A single phenylalanine was the only aromatic residue on the patch of protein we are about to explore. Around it lay leucines and isoleucines, several serines and a mixture of charged side chains, spread over helices and loops. The patch belonged to our target, WfgD from Vibrionaceae, a UDP-Glc:alpha-D-GlcNAc-diphosphoundecaprenol beta-1,3-glucosyltransferase.

Here is the target sequence, which may be one domain of the enzyme: MNNVTVSIIMPAYNSSRFIKDSILSVISQTYSNWELIIVNDHSTDDTENIVESFSSLDDRIKLLHNRDTSRGAYFARNLGLRNAKGRFICFLDSDDKWLPEKLERQLEIMISEGYSVCHAGYFRITESDKLINSVTVLEKVTYNEQLKSNRIPNLTGIYDSHKIPIIEQKNIGHEDYNMWLDILKESPSIGIQEPLAYYRVVDNSLSSNKLKAARWHYSILRSQKEIGLIRRGVYFGSYIYYALRKRF

And here is the starting design, a helical minibinder of 64 residues: MPKPMSARLERLAREYIARAGRKNPEETARAARAILAAARERGLSLDEVHDLLLATAREARRRR

In silico complex, binder last:
Amino acid sequence: MNNVTVSIIMPAYNSSRFIKDSILSVISQTYSNWELIIVNDHSTDDTENIVESFSSLDDRIKLLHNRDTSRGAYFARNLGLRNAKGRFICFLDSDDKWLPEKLERQLEIMISEGYSVCHAGYFRITESDKLINSVTVLEKVTYNEQLKSNRIPNLTGIYDSHKIPIIEQKNIGHEDYNMWLDILKESPSIGIQEPLAYYRVVDNSLSSNKLKAARWHYSILRSQKEIGLIRRGVYFGSYIYYALRKRF
Amino acid sequence: MPKPMSARLERLAREYIARAGRKNPEETARAARAILAAARERGLSLDEVHDLLLATAREARRRR
């Protein structure tokens, strides 16, 4: 098991506040055969200096720079993906962090039981690390389940690039959602119920983001060649239903 | 006045730096977790942990 490399993709833009915690959560993983590819996306704060200091300490940590005029998390993640050399591909945003056993637990089930995609539950925390709640996940997520709502937490999603080609993100409003939708066309994902990560809530707008999110979801459904107009309507209704349930 | 680093934290940092990379992966991970736990017990910030690791790495390079 330790002879299999995991590529961890971390986009970084003005992340000096939290990126030390995120990097340290990777360094302390019980599974140690990983590469952390951090893509600096035109940061103007101390982010680059922080990452350089870690890469000088640990050669598993690699810093890339987005030198293109195109910007955004999708572009940074794609640059990281093109440089990934590991068999397993996963993602960690620079304001989130993992529990120590995350990689070991997910790799164990994927390798021993032959799953190509895996996801897990997570905790939501405040900016000061106070627990808000835990989020449970479906035991199995299929393409059809993903069409209803985003079921794969990007920070716990992991897939086997030997079985599923590396899938880049598209420049759309729900890049993570669409990427996992494409991955799930190849194989369903097995879920681990125990939380394996912390999602940091840094949120200051609810109404305009919801309308924008709904428009992006609908455009993704319209792009799916596999479903007709009636099914698109049903899945969009499901998206609205599940979005409203998260408030309760 | 900067708070003196404990001998335990300095030892753990030296163990991490000596093992960083691929030769002793489980021991490297244990050292990293022990550093974070010890730092939390003493109320050290992540900035102070980061500085400790950098200082330890510089010292290790001078000894070679």
């Amino acid at each position: 098991m330790n002879n299999v490399t995991v590529s961890i993709i971390m986009p970084a833009y003005n992340s000096s506040r939290f990126i030390k915690d995120s990097i340290l959560s990777v360094i302390s993983q019980t599974y140690s055969n990983w590469e952390l590819i951090i893509v600096n996306d035109h940061s103007t704060d101390d982010t680059e200096n922080i990452v350089e200091s870690f890469s000088s300490l640990d050669d598993r940590i690699k810093l890339l720079h987005n030198r293109d005029t195109s910007r955004g998390a999708y572009f940074a993640r794609n640059l990281g993906l093109r440089n990934a050399k590991g068999r397993f591909i996963c993602f960690l945003d620079s304001d989130d962090k993992w529990l120590p056993e995350k990689l070991e637990r997910q790799l164990e089930i994927m390798i021993s039981e032959g799953y190509s995609v895996c996801h897990a539950g997570y905790f939501r925390i405040t900016e000061s690390d106070k627990l808000i709640n835990s989020v449970t996940v479906l035991e199995k997520v299929t393409y059809n389940e993903q069409l209803k709502s985003n079921r794969i937490p990007n920070l716990t999603g992991i897939y086997d690039s030997h079985k599923i080609p590396i899938i880049e993100q598209k420049n759309i409003g729900h890049e993570d959602y669409n990427m996992w939708l494409d991955i799930l066309k190849e194989s369903p994902s097995i879920g681990i119920q125990e939380p394996l990560a912390y999602y940091r809530v840094v949120d200051n707008s609810l109404s305009s983001n919801k309308l924008k999110a709904a428009r992006w979801h609908y455009s993704i459904l319209r792009s799916q060649k596999e479903i007709g107009l009636i099914r698109r309507g049903v899945y969009f209704g499901s998206y609205i239903y599940y979005a409203l349930r998260k408030r309760f | 006045m900067p708070k003196p680093m404990s001998a335990r934290l300095e030892r753990l940092a030296r163990e991490y730096i000596a093992r960083a990379g691929r030769k002793n992966p489980e021991e490297t991970a244990r050292a990293a977790r022990a550093i974070l736990a010890a730092a939390r017990e003493r109320g050290l910030s992540l900035d102070e942990v980061h500085d400790l690791l950098l200082a330890t790495a510089r010292e290790a390079r001078r000894r070679r």

Nothing here was measured: the structures were computed, and every statement about binding is a prediction drawn from a modelled interface. A script chose the substitutions, and each variant was built on the current lead and compared with it. The first lead was the starting design, which could not be placed on the target with confidence.

## Variant 1: L36D

We began in the binder's second helix with L36D, and predicted binding was weaker. Neither the start nor the variant had a reliable position on the target, so there were no contacts to compare. Aspartate is charged and a poor helix former, and it may have been ill suited to a place made for leucine. The starting design remained the lead.

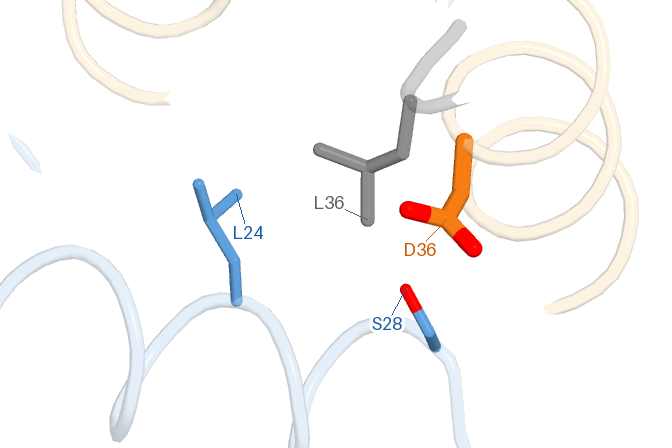
L36D is shown near target Leu24 and Ser28, with the old side chain gray, the new one orange and the target's residues blue. Throughout, dashed lines are the polar contacts of just the one model drawn; the text follows the consensus of the predictions, so the two can differ.

## Variant 2: R33T

With R33T, about a turn earlier in the same helix, predicted affinity decreased. A long, flexible, positive side chain had given way to a short, branched one. That could cost reach or helix stability, but the binding mode was still uncertain and offered no explanation. Arg33 stayed.

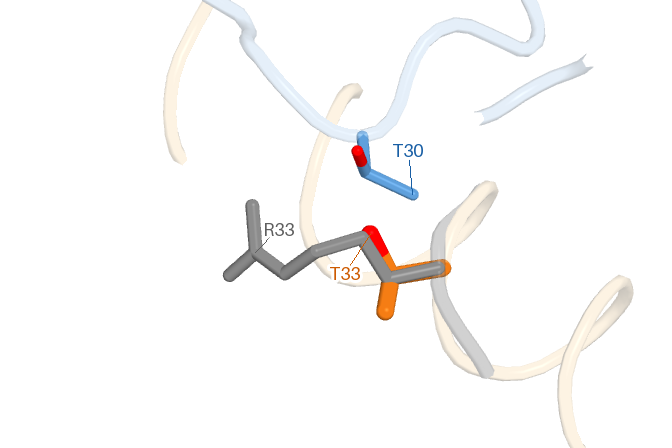
R33T is shown near target Thr30, with the old binder laid onto the new pose.

## Variant 3: L54S

L54S, in the binder's third helix, was predicted to destabilize the complex. Serine offers much less nonpolar surface than leucine and supports a helix less well. Either might have mattered, though without a trustworthy placement we could not tell. The substitution was dropped.

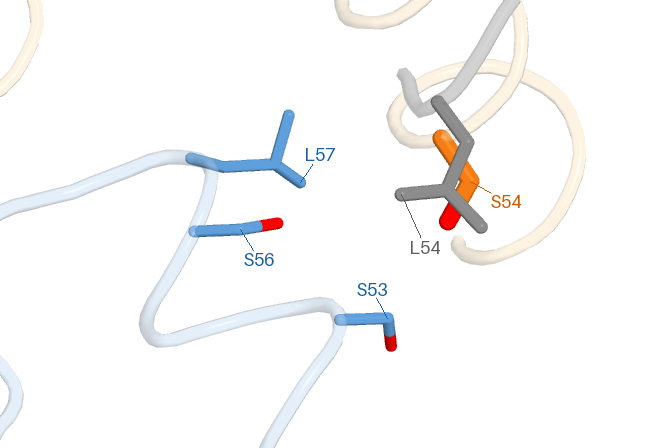
L54S is shown with target Ser53, Ser56 and Leu57.

## Variant 4: E26R

Next came E26R, near the start of the second helix, and the modelled interaction stayed about the same. This was a complete reversal of charge, yet the binder still had no settled place on the target. We learned little about what the position preferred, and the lead kept Glu26.

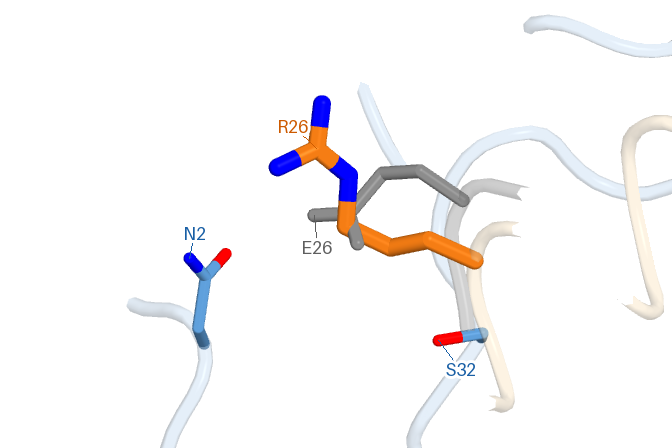
E26R is shown with target Asn2 and Ser32.

## Variant 5: L36F+L54Y

The pair L36F+L54Y made predicted binding weaker. Both binder leucines had become larger aromatic residues, and the extra bulk did nothing to define a binding mode. Because the substitutions arrived together, we could not assign the loss to either. The starting design was still the lead.

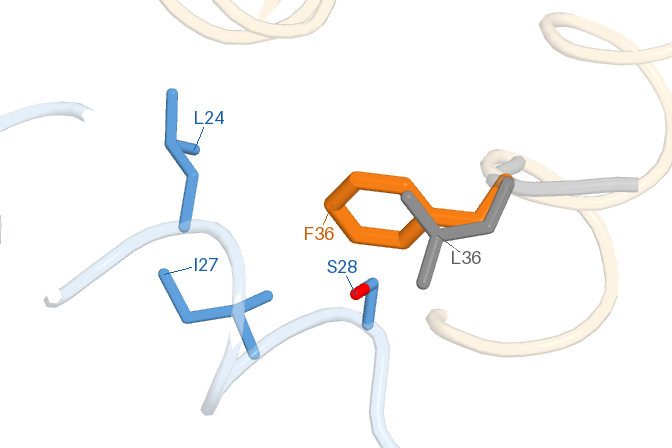
L36F is shown near target Leu24, Ile27 and Ser28, with the old binder laid onto the new pose.

## Variant 6: Y16F

In the first helix, Y16F made the modelled interaction much stronger. The binder now took up a well-defined position, with its Phe16 resting against target Ile27.

Consider how small that change was: the ring stayed, and only its hydroxyl went. A hydroxyl that leaves water needs a new hydrogen-bonding partner, and an isoleucine side chain cannot provide one. Removing it plausibly let the ring settle into nonpolar surroundings, although we had no dependable tyrosine structure for comparison. This variant became the current lead.

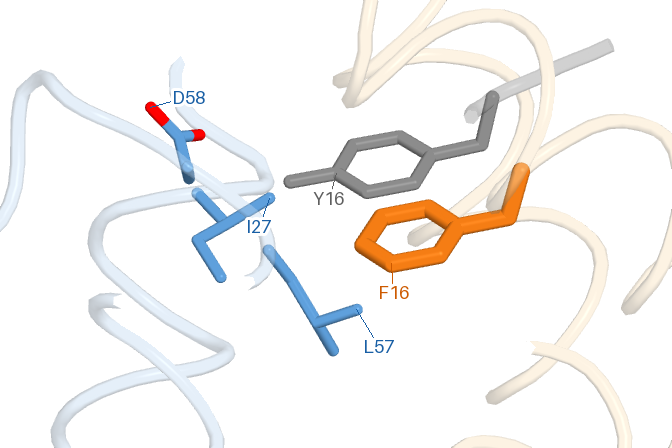
Y16F is shown with target Ile27, Leu57 and Asp58.

## Variant 7: T28I

Predicted affinity decreased sharply with T28I, in the second helix. The binder's Thr28 had only grazed target Ile27, Asp58 and Arg60, and isoleucine grazed the same residues, so the contacts did not explain the loss. Perhaps a larger, wholly nonpolar side chain sat poorly beside those charged groups. The lead kept its threonine.

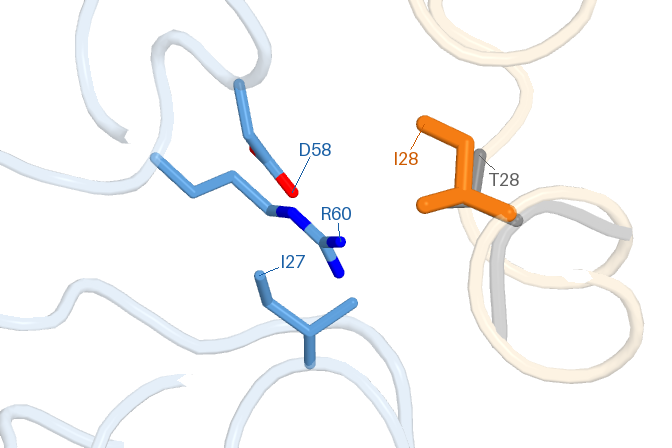
T28I is shown with target Ile27, Asp58 and Arg60.

## Variant 8: L46I

L46I, early in the third helix, was predicted to stabilize the complex greatly. The binder's Leu46 had leaned on target Asp21. Ile46 kept that contact and also lay against Lys20 and Leu24.

Leucine and isoleucine have the same atoms, but isoleucine branches closer to the backbone. That shape apparently fitted this stretch of target helix better, where Leu24 and the carbon chain of Lys20 both offered nonpolar surface. The current lead now carried Y16F+L46I.

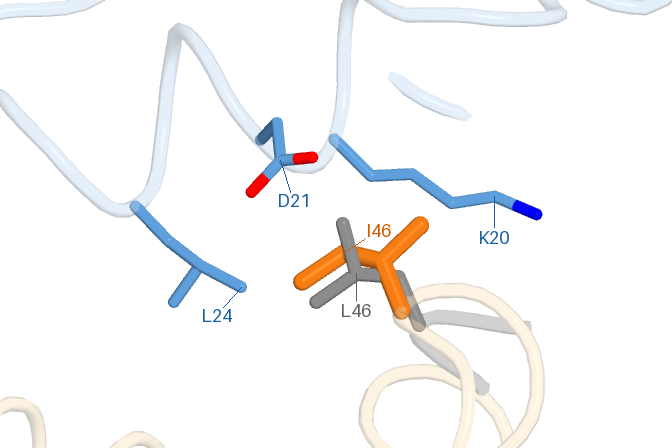
L46I is shown with target Lys20, Asp21 and Leu24.

## Variant 9: E26N+I46V

After E26N+I46V, predicted binding was essentially unchanged. The binder's Glu26 had just brushed target Asn2 and Ser32, whereas Asn26 formed a hydrogen bond to Ser32. Meanwhile Val46, a carbon smaller than isoleucine, stayed against target Lys20 and Asp21 but no longer reached Leu24.

The new bond may have offset the lost packing. Alternatively, both changes were minor, and the early branch shared by valine and isoleucine was what counted. The pair could not distinguish these readings, and neither substitution was kept.

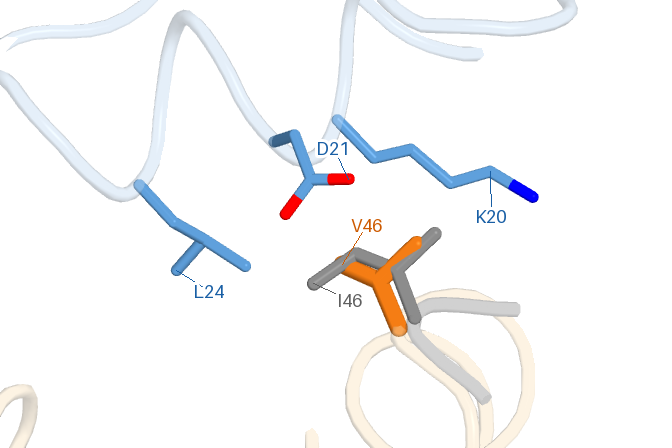
I46V is shown with target Lys20, Asp21 and Leu24.

## Variant 10: A29G

A29G, in the second helix, left predicted affinity about where it was. The methyl group of the binder's Ala29 had sat against target Ser28, and glycine made only glancing contact with Ile27 and Ser28. Elsewhere, binder Arg33 gained a hydrogen bond to the backbone of target Gln29, while binder His50 lost its packing with target Ile50. The gains and losses seemed to balance, and the lead did not change.

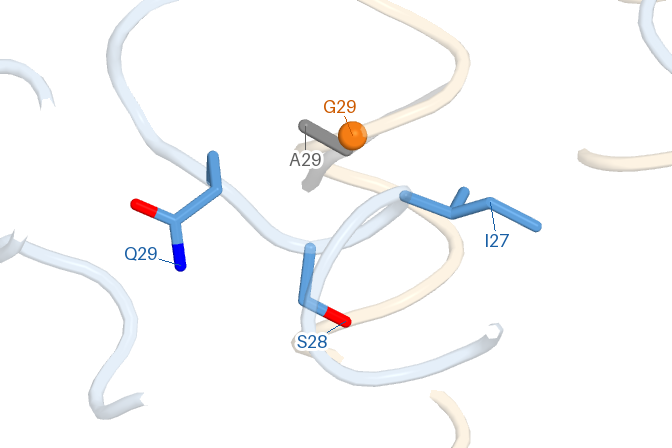
A29G is shown with target Ile27, Ser28 and Gln29.

## Variant 11: F16L+G21D

The modelled interaction became far weaker with F16L+G21D, both in the first helix. Phe16 had lain against target Ile27, and Gly21 had skimmed the target from Leu57 through Arg60. Neither replacement held a lasting contact, and the whole binder shifted. Its Arg22 lost both packing and a salt bridge with target Asp59, and its His50 left target Ile50.

Leucine may have been too small to replace the ring. Aspartate may have been crowded, or repelled by target Asp58 and Asp59. Either or both could have been responsible, and both were discarded.

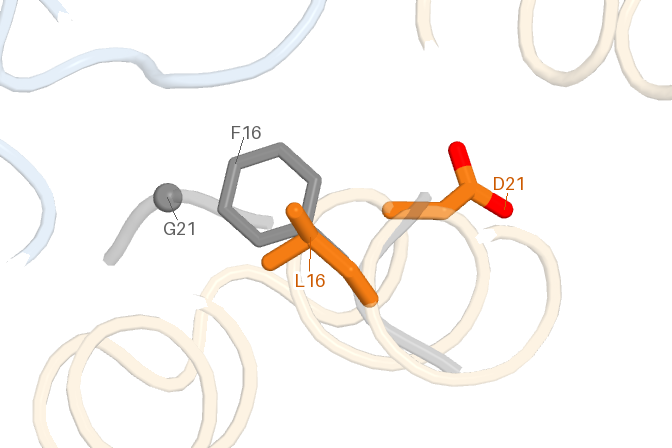
G21D and F16L are shown with the old binder laid onto the new pose, and no target residue is close enough to be drawn.

## Variant 12: L53Y

With L53Y, in the third helix, predicted binding was much weaker. Locally, the picture looked attractive. The binder's Leu53 had hardly reached target Leu24, while tyrosine pressed against Leu24, Ile27 and Phe54, that lone aromatic residue. Binder Leu54 also gained contact with target Ser53, and binder Arg61 with target Leu57.

But look at what disappeared. Binder Phe16 came away from Ile27, Ile17 from Leu57, and Ile46 from Leu24. The bulky ring seems to have wedged into the interface and displaced side chains that already fitted well, which is a reason to judge a substitution across the whole interface. Leu53 stayed.

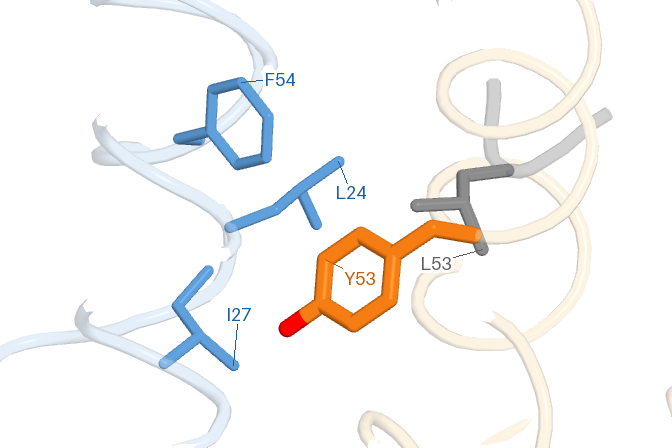
L53Y is shown with target Leu24, Ile27 and Phe54.

## Variant 13: R33I

R33I was predicted to destabilize the complex severely. In the current lead, binder Arg33 lay along target Ser28 and Pro100 and donated a hydrogen bond to the backbone of Ser28. With isoleucine, the binder could no longer be placed reliably.

Arginine combines a long carbon chain with a polar tip, so it can pack and hydrogen-bond at once. Isoleucine has neither the reach nor the donor groups, which probably explained the loss and was consistent with the earlier result for threonine. The lead retained Arg33.

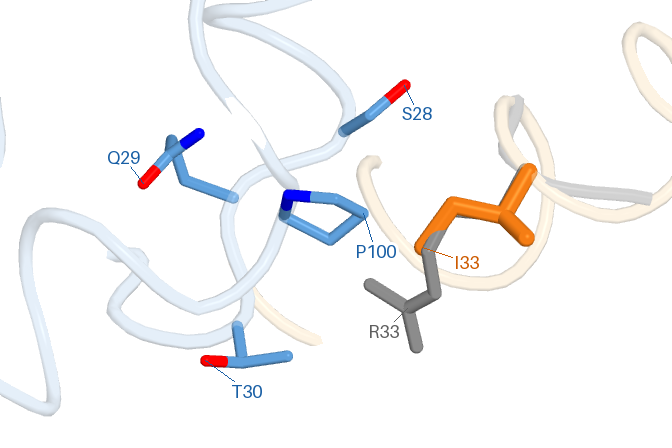
R33I is shown with target Ser28, Gln29, Thr30 and Pro100, with the variant laid onto the earlier design's pose.

## Variant 14: R33P+A57P

For R33P+A57P, predicted affinity decreased steeply. The defined binding mode vanished, taking with it Arg33's hold on target Ser28 and Pro100, and the faint contact between binder Ala57 and target Leu57. Proline lacks the backbone hydrogen that a helix needs, and here it entered both the second and third helices. Distorted helices and the missing arginine were both plausible causes, and we could not separate them. Neither proline was carried forward.

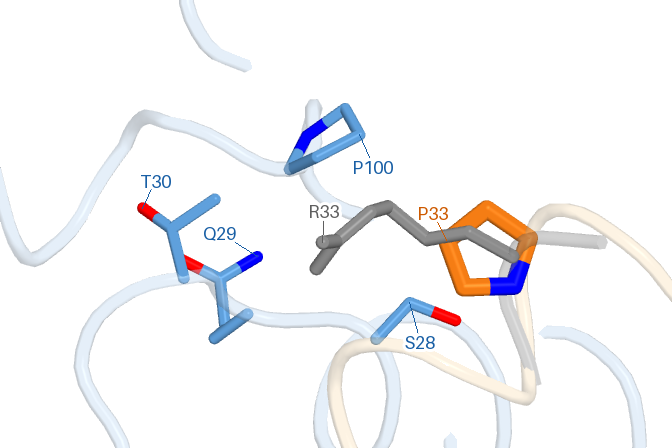
R33P is shown with target Ser28, Gln29, Thr30 and Pro100.

## Variant 15: R22K

At the end of the first helix, R22K made little difference to predicted binding. The binder's Arg22 had lain against target Asp59 and Arg60 and formed a salt bridge with Asp59, though it also sat near the like charge of target Lys62. Lys22 made no persistent contact. Instead its neighbor, binder Lys23, took up the salt bridge to Asp59. It appeared that either position could supply the positive partner. The lead stayed as it was.

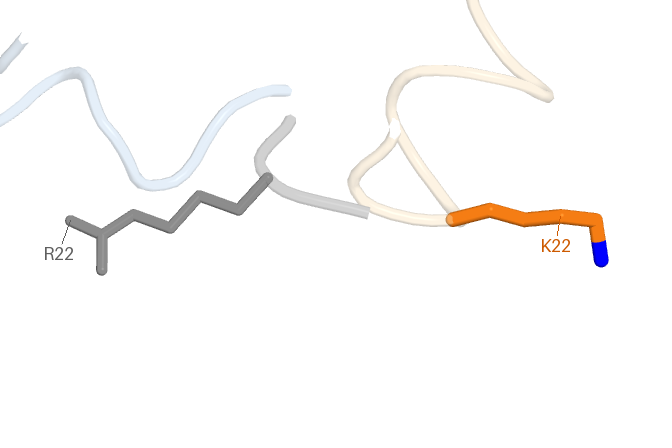
R22K is shown with the old binder laid onto the new pose, and no target residue is close enough to be drawn.

## Variant 16: N24E+A29G

With N24E+A29G, the modelled interaction got stronger. Binder position 24, in the loop between the first two helices, had no stable target contact as either asparagine or glutamate. Gly29 again gave up alanine's packing against target Ser28 for a light touch on Ile27 and Ser28, and binder His50 again left target Ile50. Around the loop, binder Lys23 replaced Arg22 in packing and forming a salt bridge with target Asp59, and binder Pro25 settled against target Arg60.

Since A29G alone had been neutral, the gain pointed to N24E, by itself or in concert with the glycine. Its effect was presumably indirect, perhaps through the shape of the loop. Both substitutions entered the current lead.

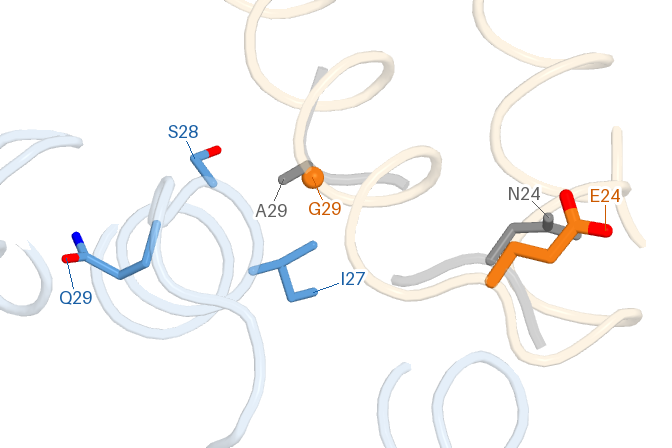
A29G and N24E are shown with target Ile27, Ser28 and Gln29.

## Where we arrived

The best design overall carried Y16F+N24E+A29G+L46I. It had a confidently modelled interface, and its predicted binding was far stronger than that of the start.

Here is its sequence: MPKPMSARLERLAREFIARAGRKEPEETGRAARAILAAARERGLSIDEVHDLLLATAREARRRR

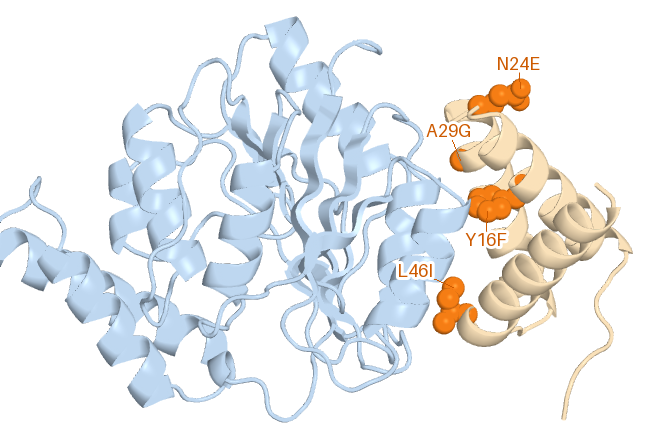
The whole final complex is shown with the target pale blue, the binder pale orange and the side chains that differ from the start as orange spheres.

So what does this target want from a binder? The predictions favored a closely fitted nonpolar center: phenylalanine at binder position 16 against target Ile27, Ile17 against Leu57, and Leu36 against Leu24. Position 46 preferred isoleucine to leucine for covering target Lys20, Asp21 and Leu24, with valine tolerated alongside E26N.

Around that center, the predictions favored a long hydrogen-bond donor at binder position 33, where arginine reached the backbone of target Ser28 and Gln29 and rested on Pro100. They also favored a positive residue at 22 or 23 for target Asp59, and glutamate at 24, tested only with Gly29. In the final model, binder Pro25 met target Ser32 and Arg60, and binder Asp47 formed a salt bridge with target Lys20. Binder His50 lay against Lys20 and Phe54 while hydrogen-bonding to target Ser53. Those last three binder positions were never varied.

The predictions argued against a ring hydroxyl at 16, isoleucine at 28, short branched residues at 33 and tyrosine at 53. Aspartate at 36 and serine at 54 were also disfavored, though only before the binder had a defined position, and so were the combinations L36F+L54Y, F16L+G21D and R33P+A57P. On this surface, the largest predicted gains came from small adjustments that let nonpolar side chains fit without crowding their neighbors.